Designing a minibinder for the poly-beta-hydroxybutyrate-responsive repressor

The target is the poly-beta-hydroxybutyrate-responsive repressor from the Terrabacteria group.

Target sequence: MAEKDDKDKKAREEELREKAGKANARPKNWMVPFLLLCLREWNSYGYELMERMTAFGFGAMNPGTLYRVLRQMERDGMVSSRWETSGDGPARRVYSITDVGEAYLRFWADSLEQYRRMTDTFFRLYTGRSPEREEE

Starting binder: PSEEDKKIFAEIEALLQQVYNILQEEGGDVSLMITLLYEAIMKANKIKDKKLWRQIGTMLFYAQDAAVDSDYISKEEIAKMINDAIAVSKQNQ

Predicted starting complex, target first:
Amino acid sequence: MAEKDDKDKKAREEELREKAGKANARPKNWMVPFLLLCLREWNSYGYELMERMTAFGFGAMNPGTLYRVLRQMERDGMVSSRWETSGDGPARRVYSITDVGEAYLRFWADSLEQYRRMTDTFFRLYTGRSPEREEE
Amino acid sequence: PSEEDKKIFAEIEALLQQVYNILQEEGGDVSLMITLLYEAIMKANKIKDKKLWRQIGTMLFYAQDAAVDSDYISKEEIAKMINDAIAVSKQNQ
Repeated sequence: MAEKDDKDKKAREEELREKAGKANARPKNWMVPFLLLCLREWNSYGYELMERMTAFGFGAMNPGTLYRVLRQMERDGMVSSRWETSGDGPARRVYSITDVGEAYLRFWADSLEQYRRMTDTFFRLYTGRSPEREEE
Repeated sequence: PSEEDKKIFAEIEALLQQVYNILQEEGGDVSLMITLLYEAIMKANKIKDKKLWRQIGTMLFYAQDAAVDSDYISKEEIAKMINDAIAVSKQNQ
């Protein structure tokens, strides 16, 4: 009985954690703006993007998700790509940001700033102190 | 190929067999296929023979690209790319 109750509690907690994540939704696909950030600096191969996204905290992201997101971003006009075959290595696809991608990135950055302010307010009220204290 | 390269090709073949099996499954997990191909590409990057590295690497990248577009490319066409890469991997073991 106690072990069964513990499993039910863990299952309920995971369900609640998932719902809380959706209720506190940041952009559903955080990958897109961070991928655009990477491509704003340099044209990149997919595995270079995979490495950088891991450094941003997307360590649970699988490559299948990354490459399908990149292809959808290309279909949406936010990135472009070409096969690069001129080097010493295998043929590889190189991704670049477009003007549409730059515009999306700007809109996302504005939304993220608003989210940051909401987060600061939440923690000020919840803990009695802000995670980051700034002069007003 | 060196003994180290032969081992790498055996590992690539094993990954490609898994990709092929998923491709043949009804409702096969396309994201898992793409991930396994990514792993095969990472292994291929360790191949010391430059000609073999370029050959298998190009085949793996083309197969991955086709898997990403699996809604627009037939399973038969993708399967041929995978089988061709398997054949090259077997030849170099």

All structures and binding effects here are predictions from modelled interfaces, not measurements.

What does P1S do to the binder's predicted affinity for the target? It raises it. Neither proline nor serine at this tip of the binder makes steady contact with the target, so the contacts do not explain the gain. This variant becomes the baseline, the design that further changes build on.

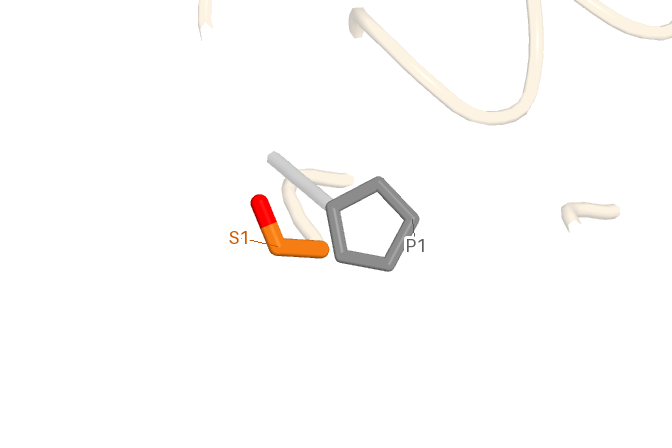
P1S, with no target residue near enough to draw; close-ups show the old side chain in gray, the new in orange and target residues in blue. Throughout, dashed lines are the polar contacts of just the one model drawn; some don't hold up in repeat predictions, and the text doesn't count them.

Would you expect I34V to help the binder engage the target? No, it is predicted to hinder engagement. In the binder's second helix, I34 rests against target G64, Y67 and R68. Valine, a carbon shorter, no longer reaches R68, which probably loosens the fit. I34 stays.

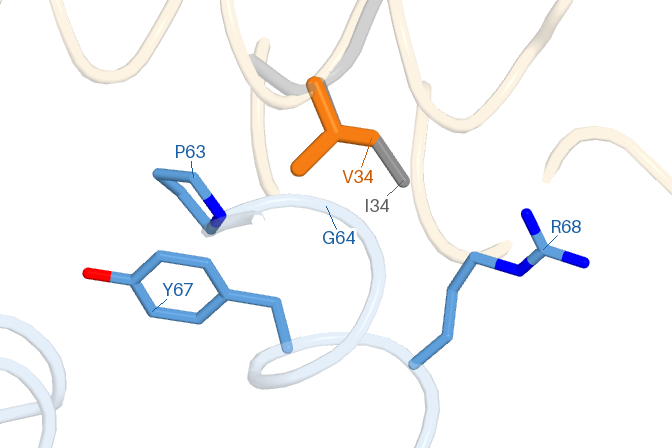
I34V beside target P63, G64, Y67 and R68.

Would the N45D variant outcompete the baseline for the target? Yes, by prediction it would. Neither residue at this second-helix position holds a steady target contact, though binder Y38 regains a contact with target M50. Added negative charge may suit the target's arginine-rich face. D45 is carried forward.

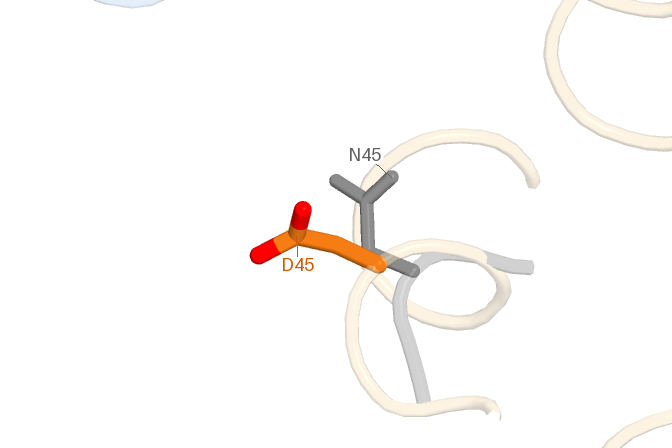
N45D, with no target residue near enough to draw.

How does F61L affect predicted affinity? It lowers it sharply. In the binder's third helix, F61 lies against target W83, P90 and R92. With leucine, the model finds no reliable binding arrangement, so there are no new contacts to explain the drop. The change is discarded.

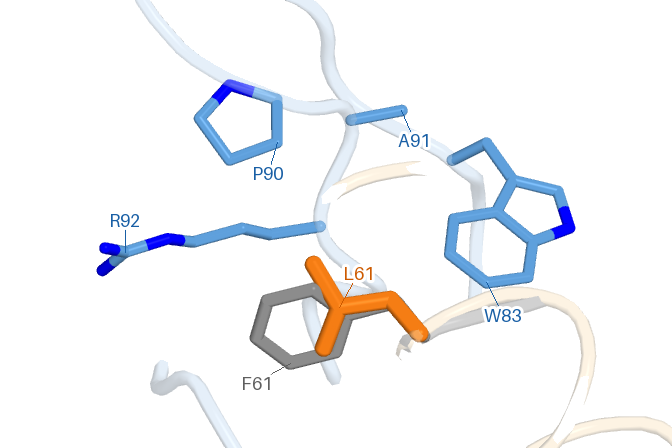
F61L beside target W83, P90, A91 and R92.

Should R54E help the binder engage the target? No, it is predicted to be a major hindrance. R54, in the third helix, touches D88 and G89 in a target loop and hydrogen-bonds to the D88 backbone. The variant has no dependable modelled placement. Glutamate probably forfeits that bond and brings negative charge near an aspartate, and R54 stays.

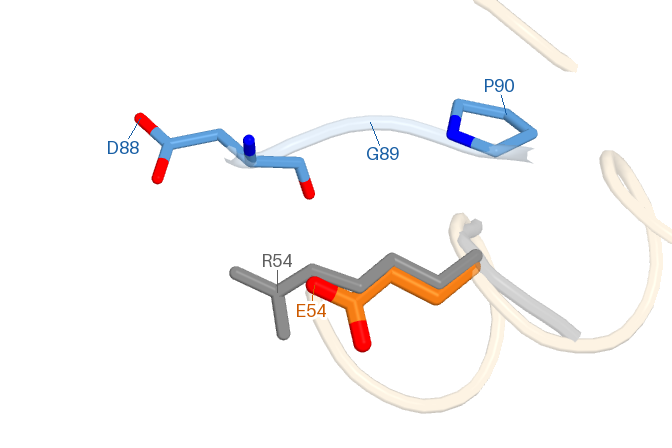
R54E, laid onto the earlier design's pose, beside target D88, G89 and P90.

Would the D69E variant beat the baseline to the target? No, it is predicted to lose. Both acids at this third-helix position form salt bridges with target R71 and R75, and the variant even adds a contact between binder M42 and target Y47. The contacts leave the loss unexplained, though a longer, more flexible side chain may cost more to hold still. D69 stays.

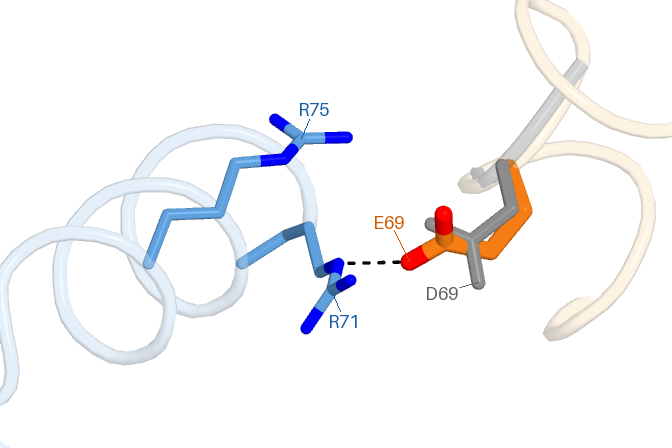
D69E beside target R71 and R75.

What do V30L and Y38W together do to predicted affinity? They lower it greatly. In the second helix, V30 only grazes target R68, while Y38 nestles among target Y47, M50, P63 and Y67. The variant cannot be placed on the target with confidence. The larger side chains may crowd the interface, but neither can be blamed alone. Both are discarded.

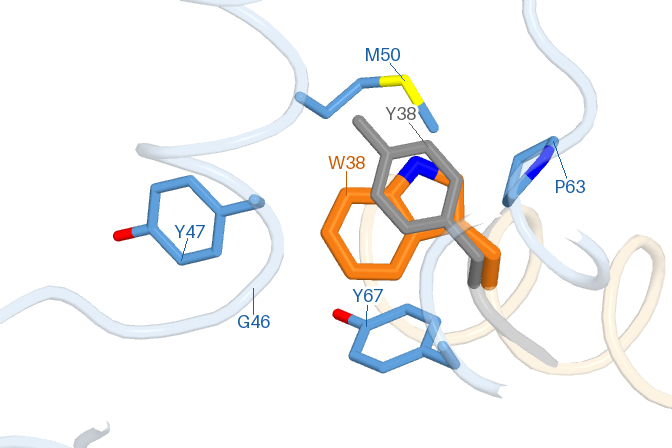
Y38W beside target G46, Y47, M50, P63 and Y67.

Would you expect Y62F to improve engagement? No, the prediction is much weaker engagement. Phenylalanine lacks only tyrosine's hydroxyl and keeps the same third-helix contacts with target W83 and A91, while binder T35 gains a hydrogen bond to target N62. Nothing in these contacts accounts for so large a loss. Y62 stays.

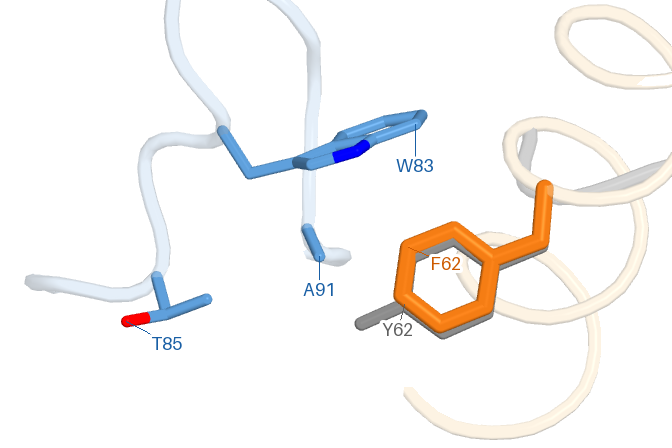
Y62F beside target W83, T85 and A91.

Would a variant with F61E and Y72R outcompete the baseline? Yes, by a wide predicted margin. E61 gives up phenylalanine's contact with target P90 but still lies against W83 and R92, and adds a salt bridge to R92. Binder D45 now pairs with that arginine too, binder S31 hydrogen-bonds to target R68, and binder M42 meets target Y47. In a binder loop, R72 touches target R75 as tyrosine did, despite their like charges. The acids around R92 are a plausible benefit, but the credit belongs to the two changes jointly. Both enter the baseline.

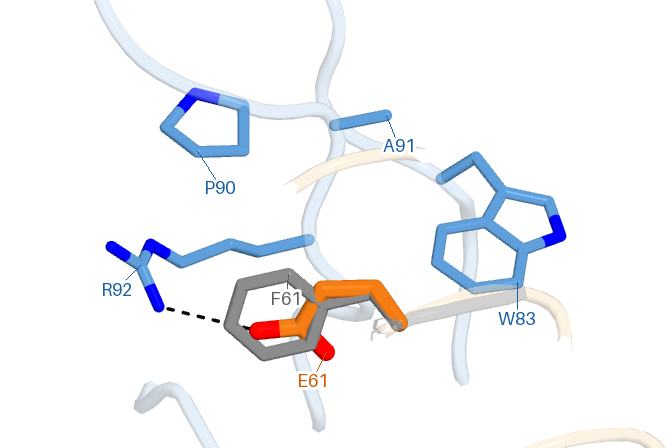
F61E beside target W83, P90, A91 and R92.

What happens to predicted affinity with I34S and E61R? It falls steeply. The small, polar S34 merely brushes target P63, G64 and Y67, where isoleucine fitted closely. R61 touches target W83, P90 and R92, but replaces the salt bridge to R92 with a meeting of positive charges. Poorer packing, repulsion or both could be responsible, and neither change is kept.

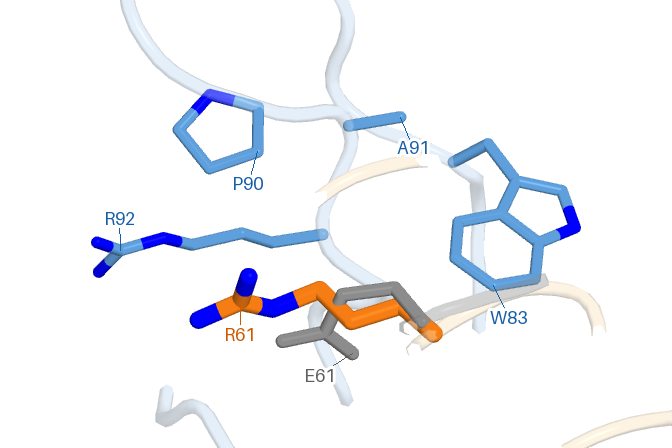
E61R beside target W83, P90, A91 and R92.

Is Y38E likely to help the binder engage the target? No, it is predicted to hinder it. Glutamate still touches target M50, P63 and Y67, even hydrogen-bonding to Y67, but loses Y47. Binder T35 trades its hydrogen bond with the target's G64 backbone for one with N62, and the contacts of binder S31 with R68 and M42 with Y47 lapse. A charged chain seems a poor substitute for a ring in this largely nonpolar patch. Y38 stays.

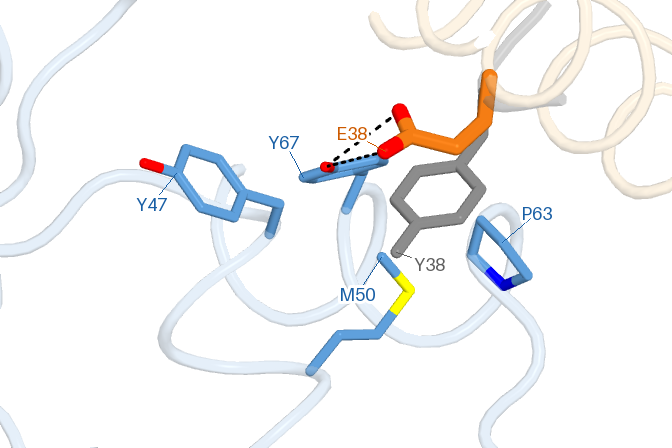
Y38E beside target Y47, M50, P63 and Y67.

Would a variant with D45E and E61M win out over the baseline? No, it is expected to lose. E45 preserves its salt bridge to target R92, whereas the neutral M61 lies against W83 and R92 without one. Binder T58 gains contact with target P90, and binder M42 loses target Y47. The effects of the two changes cannot be separated, and both are discarded.

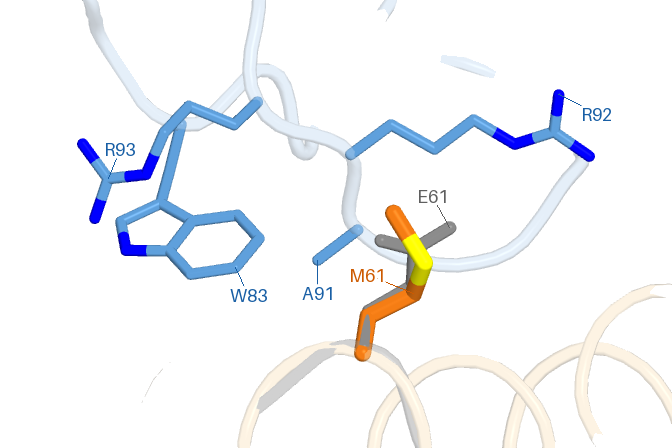
E61M beside target W83, A91, R92 and R93.

What do Y62M and R72I do to predicted affinity? Nothing meaningful; it holds steady. M62 keeps contact with target W83 but not A91. I72 removes the like charge beside target R75 and scarcely reaches that residue. Both changes may be harmless, or one may offset the other, but this combination evidently tolerates losing both Y62 and R72. The baseline is unchanged.

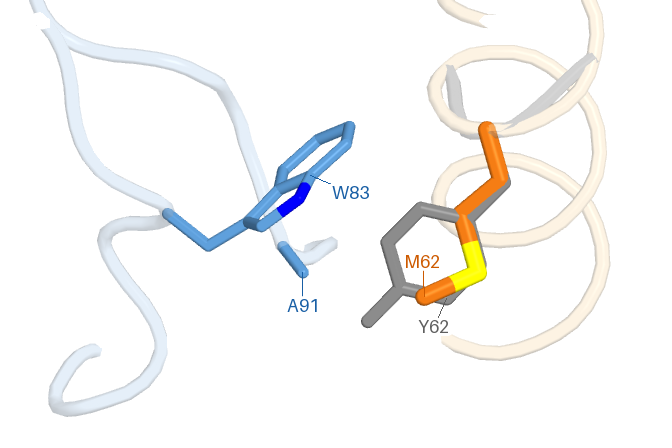
Y62M beside target W83 and A91.

Would you expect Y38A to aid engagement? No, it is predicted to weaken it severely. Alanine touches only target P63, leaving Y47, M50 and Y67 without their partner, and binder S31 loses its hydrogen bond to target R68. A methyl group is probably far too small for this space, so Y38 stays.

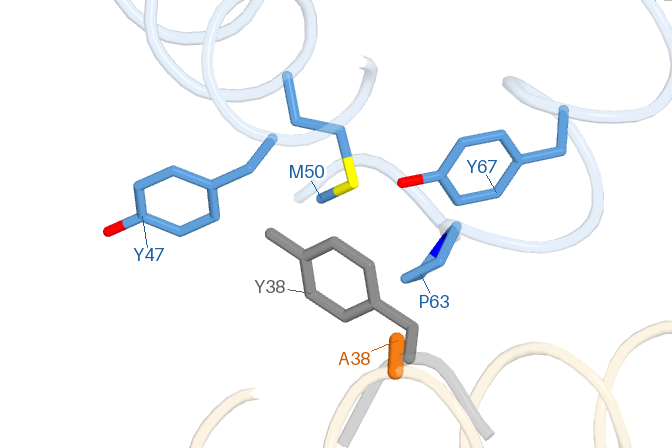
Y38A beside target Y47, M50, P63 and Y67.

Would the Y38L variant outcompete the baseline? No, it is predicted to lose. Leucine reaches target Y47 and P63 but misses M50 and Y67. Binder V30 settles against target R68, while binder I34 loses that contact, T35 loses its bond to the G64 backbone and D69 loses its salt bridge to R75. Nonpolar character alone seems insufficient without tyrosine's reach and flat shape. The change is discarded.

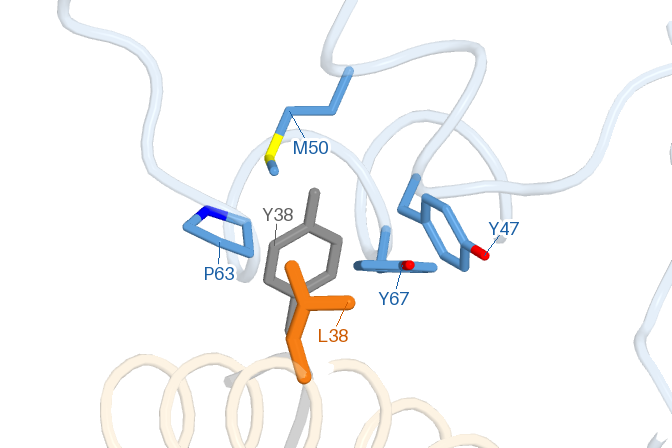
Y38L beside target Y47, M50, P63 and Y67.

How does E61S affect predicted affinity? It leaves it about the same. Serine loses the salt bridge and packing with target R92, but still touches W83 and adds a hydrogen bond to the A91 backbone. That bond may compensate, and the salt bridge from this position appears dispensable. With no clear gain, E61 stays.

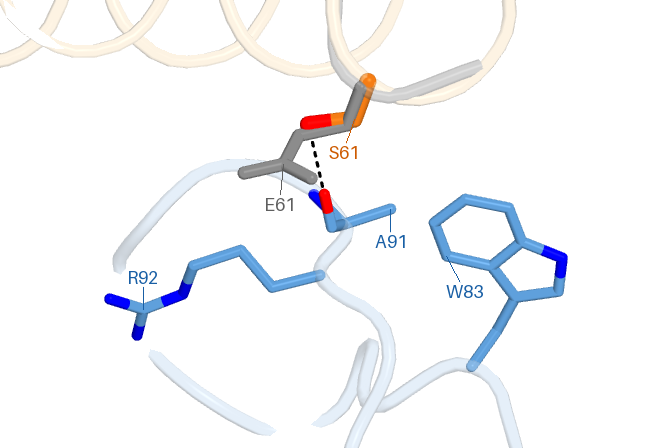
E61S beside target W83, A91 and R92.

Would R54Y help the binder engage the target? No, it is predicted to hinder it greatly. Tyrosine rests on target G89 and P90 but loses all contact with D88, including the backbone hydrogen bond. Binder S31 also loses its bond to target R68, and binder R72 its packing with target R75. As with glutamate, losing arginine's hold on D88 is a likely cause. R54 stays.

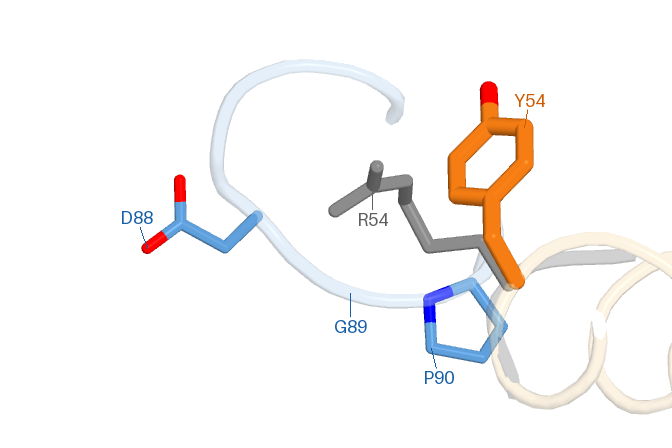
R54Y beside target D88, G89 and P90.

The best design overall carries P1S, N45D, F61E and Y72R. Its predicted binding is far better than the starting binder's, and its interface is modelled with confidence.

Final binder: SSEEDKKIFAEIEALLQQVYNILQEEGGDVSLMITLLYEAIMKADKIKDKKLWRQIGTMLEYAQDAAVDSDRISKEEIAKMINDAIAVSKQNQ

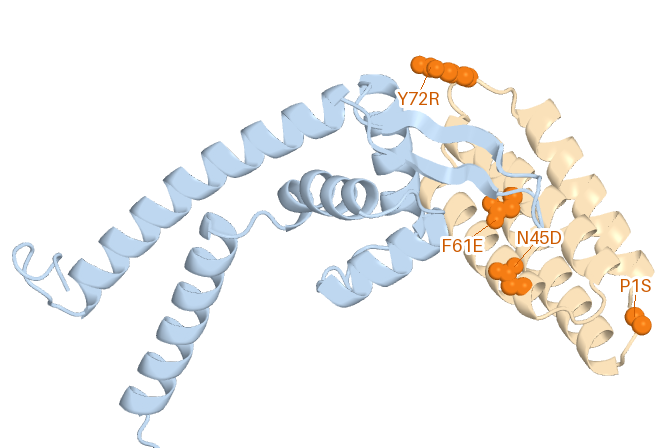
The whole final complex, with the target in pale blue, the binder in pale orange and side chains that differ from the start as orange spheres.

The predictions favor a binder whose second helix fits closely against the target's helical surface. Tyrosine at binder position 38 spans target Y47, M50, P63 and Y67, and alanine, leucine and glutamate all fall short. Isoleucine at 34 reaches across target G64, Y67 and R68, so avoid shortening it. Also avoid enlarging positions 30 and 38 together.

On the third helix, the predictions favor arginine at 54, holding the target's D88 backbone, over glutamate or tyrosine. Tyrosine at 62 sits against target W83 and A91; phenylalanine fares badly there, although methionine is tolerated alongside R72I.

The target's arginines are met by acids in the final model: binder D45 and E61 at R92, D65 at R93, D69 at R71 and R75, and D71 at R75. Aspartate is favored over glutamate at 69. Position 61 does best with a polar partner for the target, either glutamate or serine, while leucine fares badly and arginine and methionine appear only in losing pairs. Even conservative changes that preserve the visible contacts can lower predicted affinity, so each needs checking.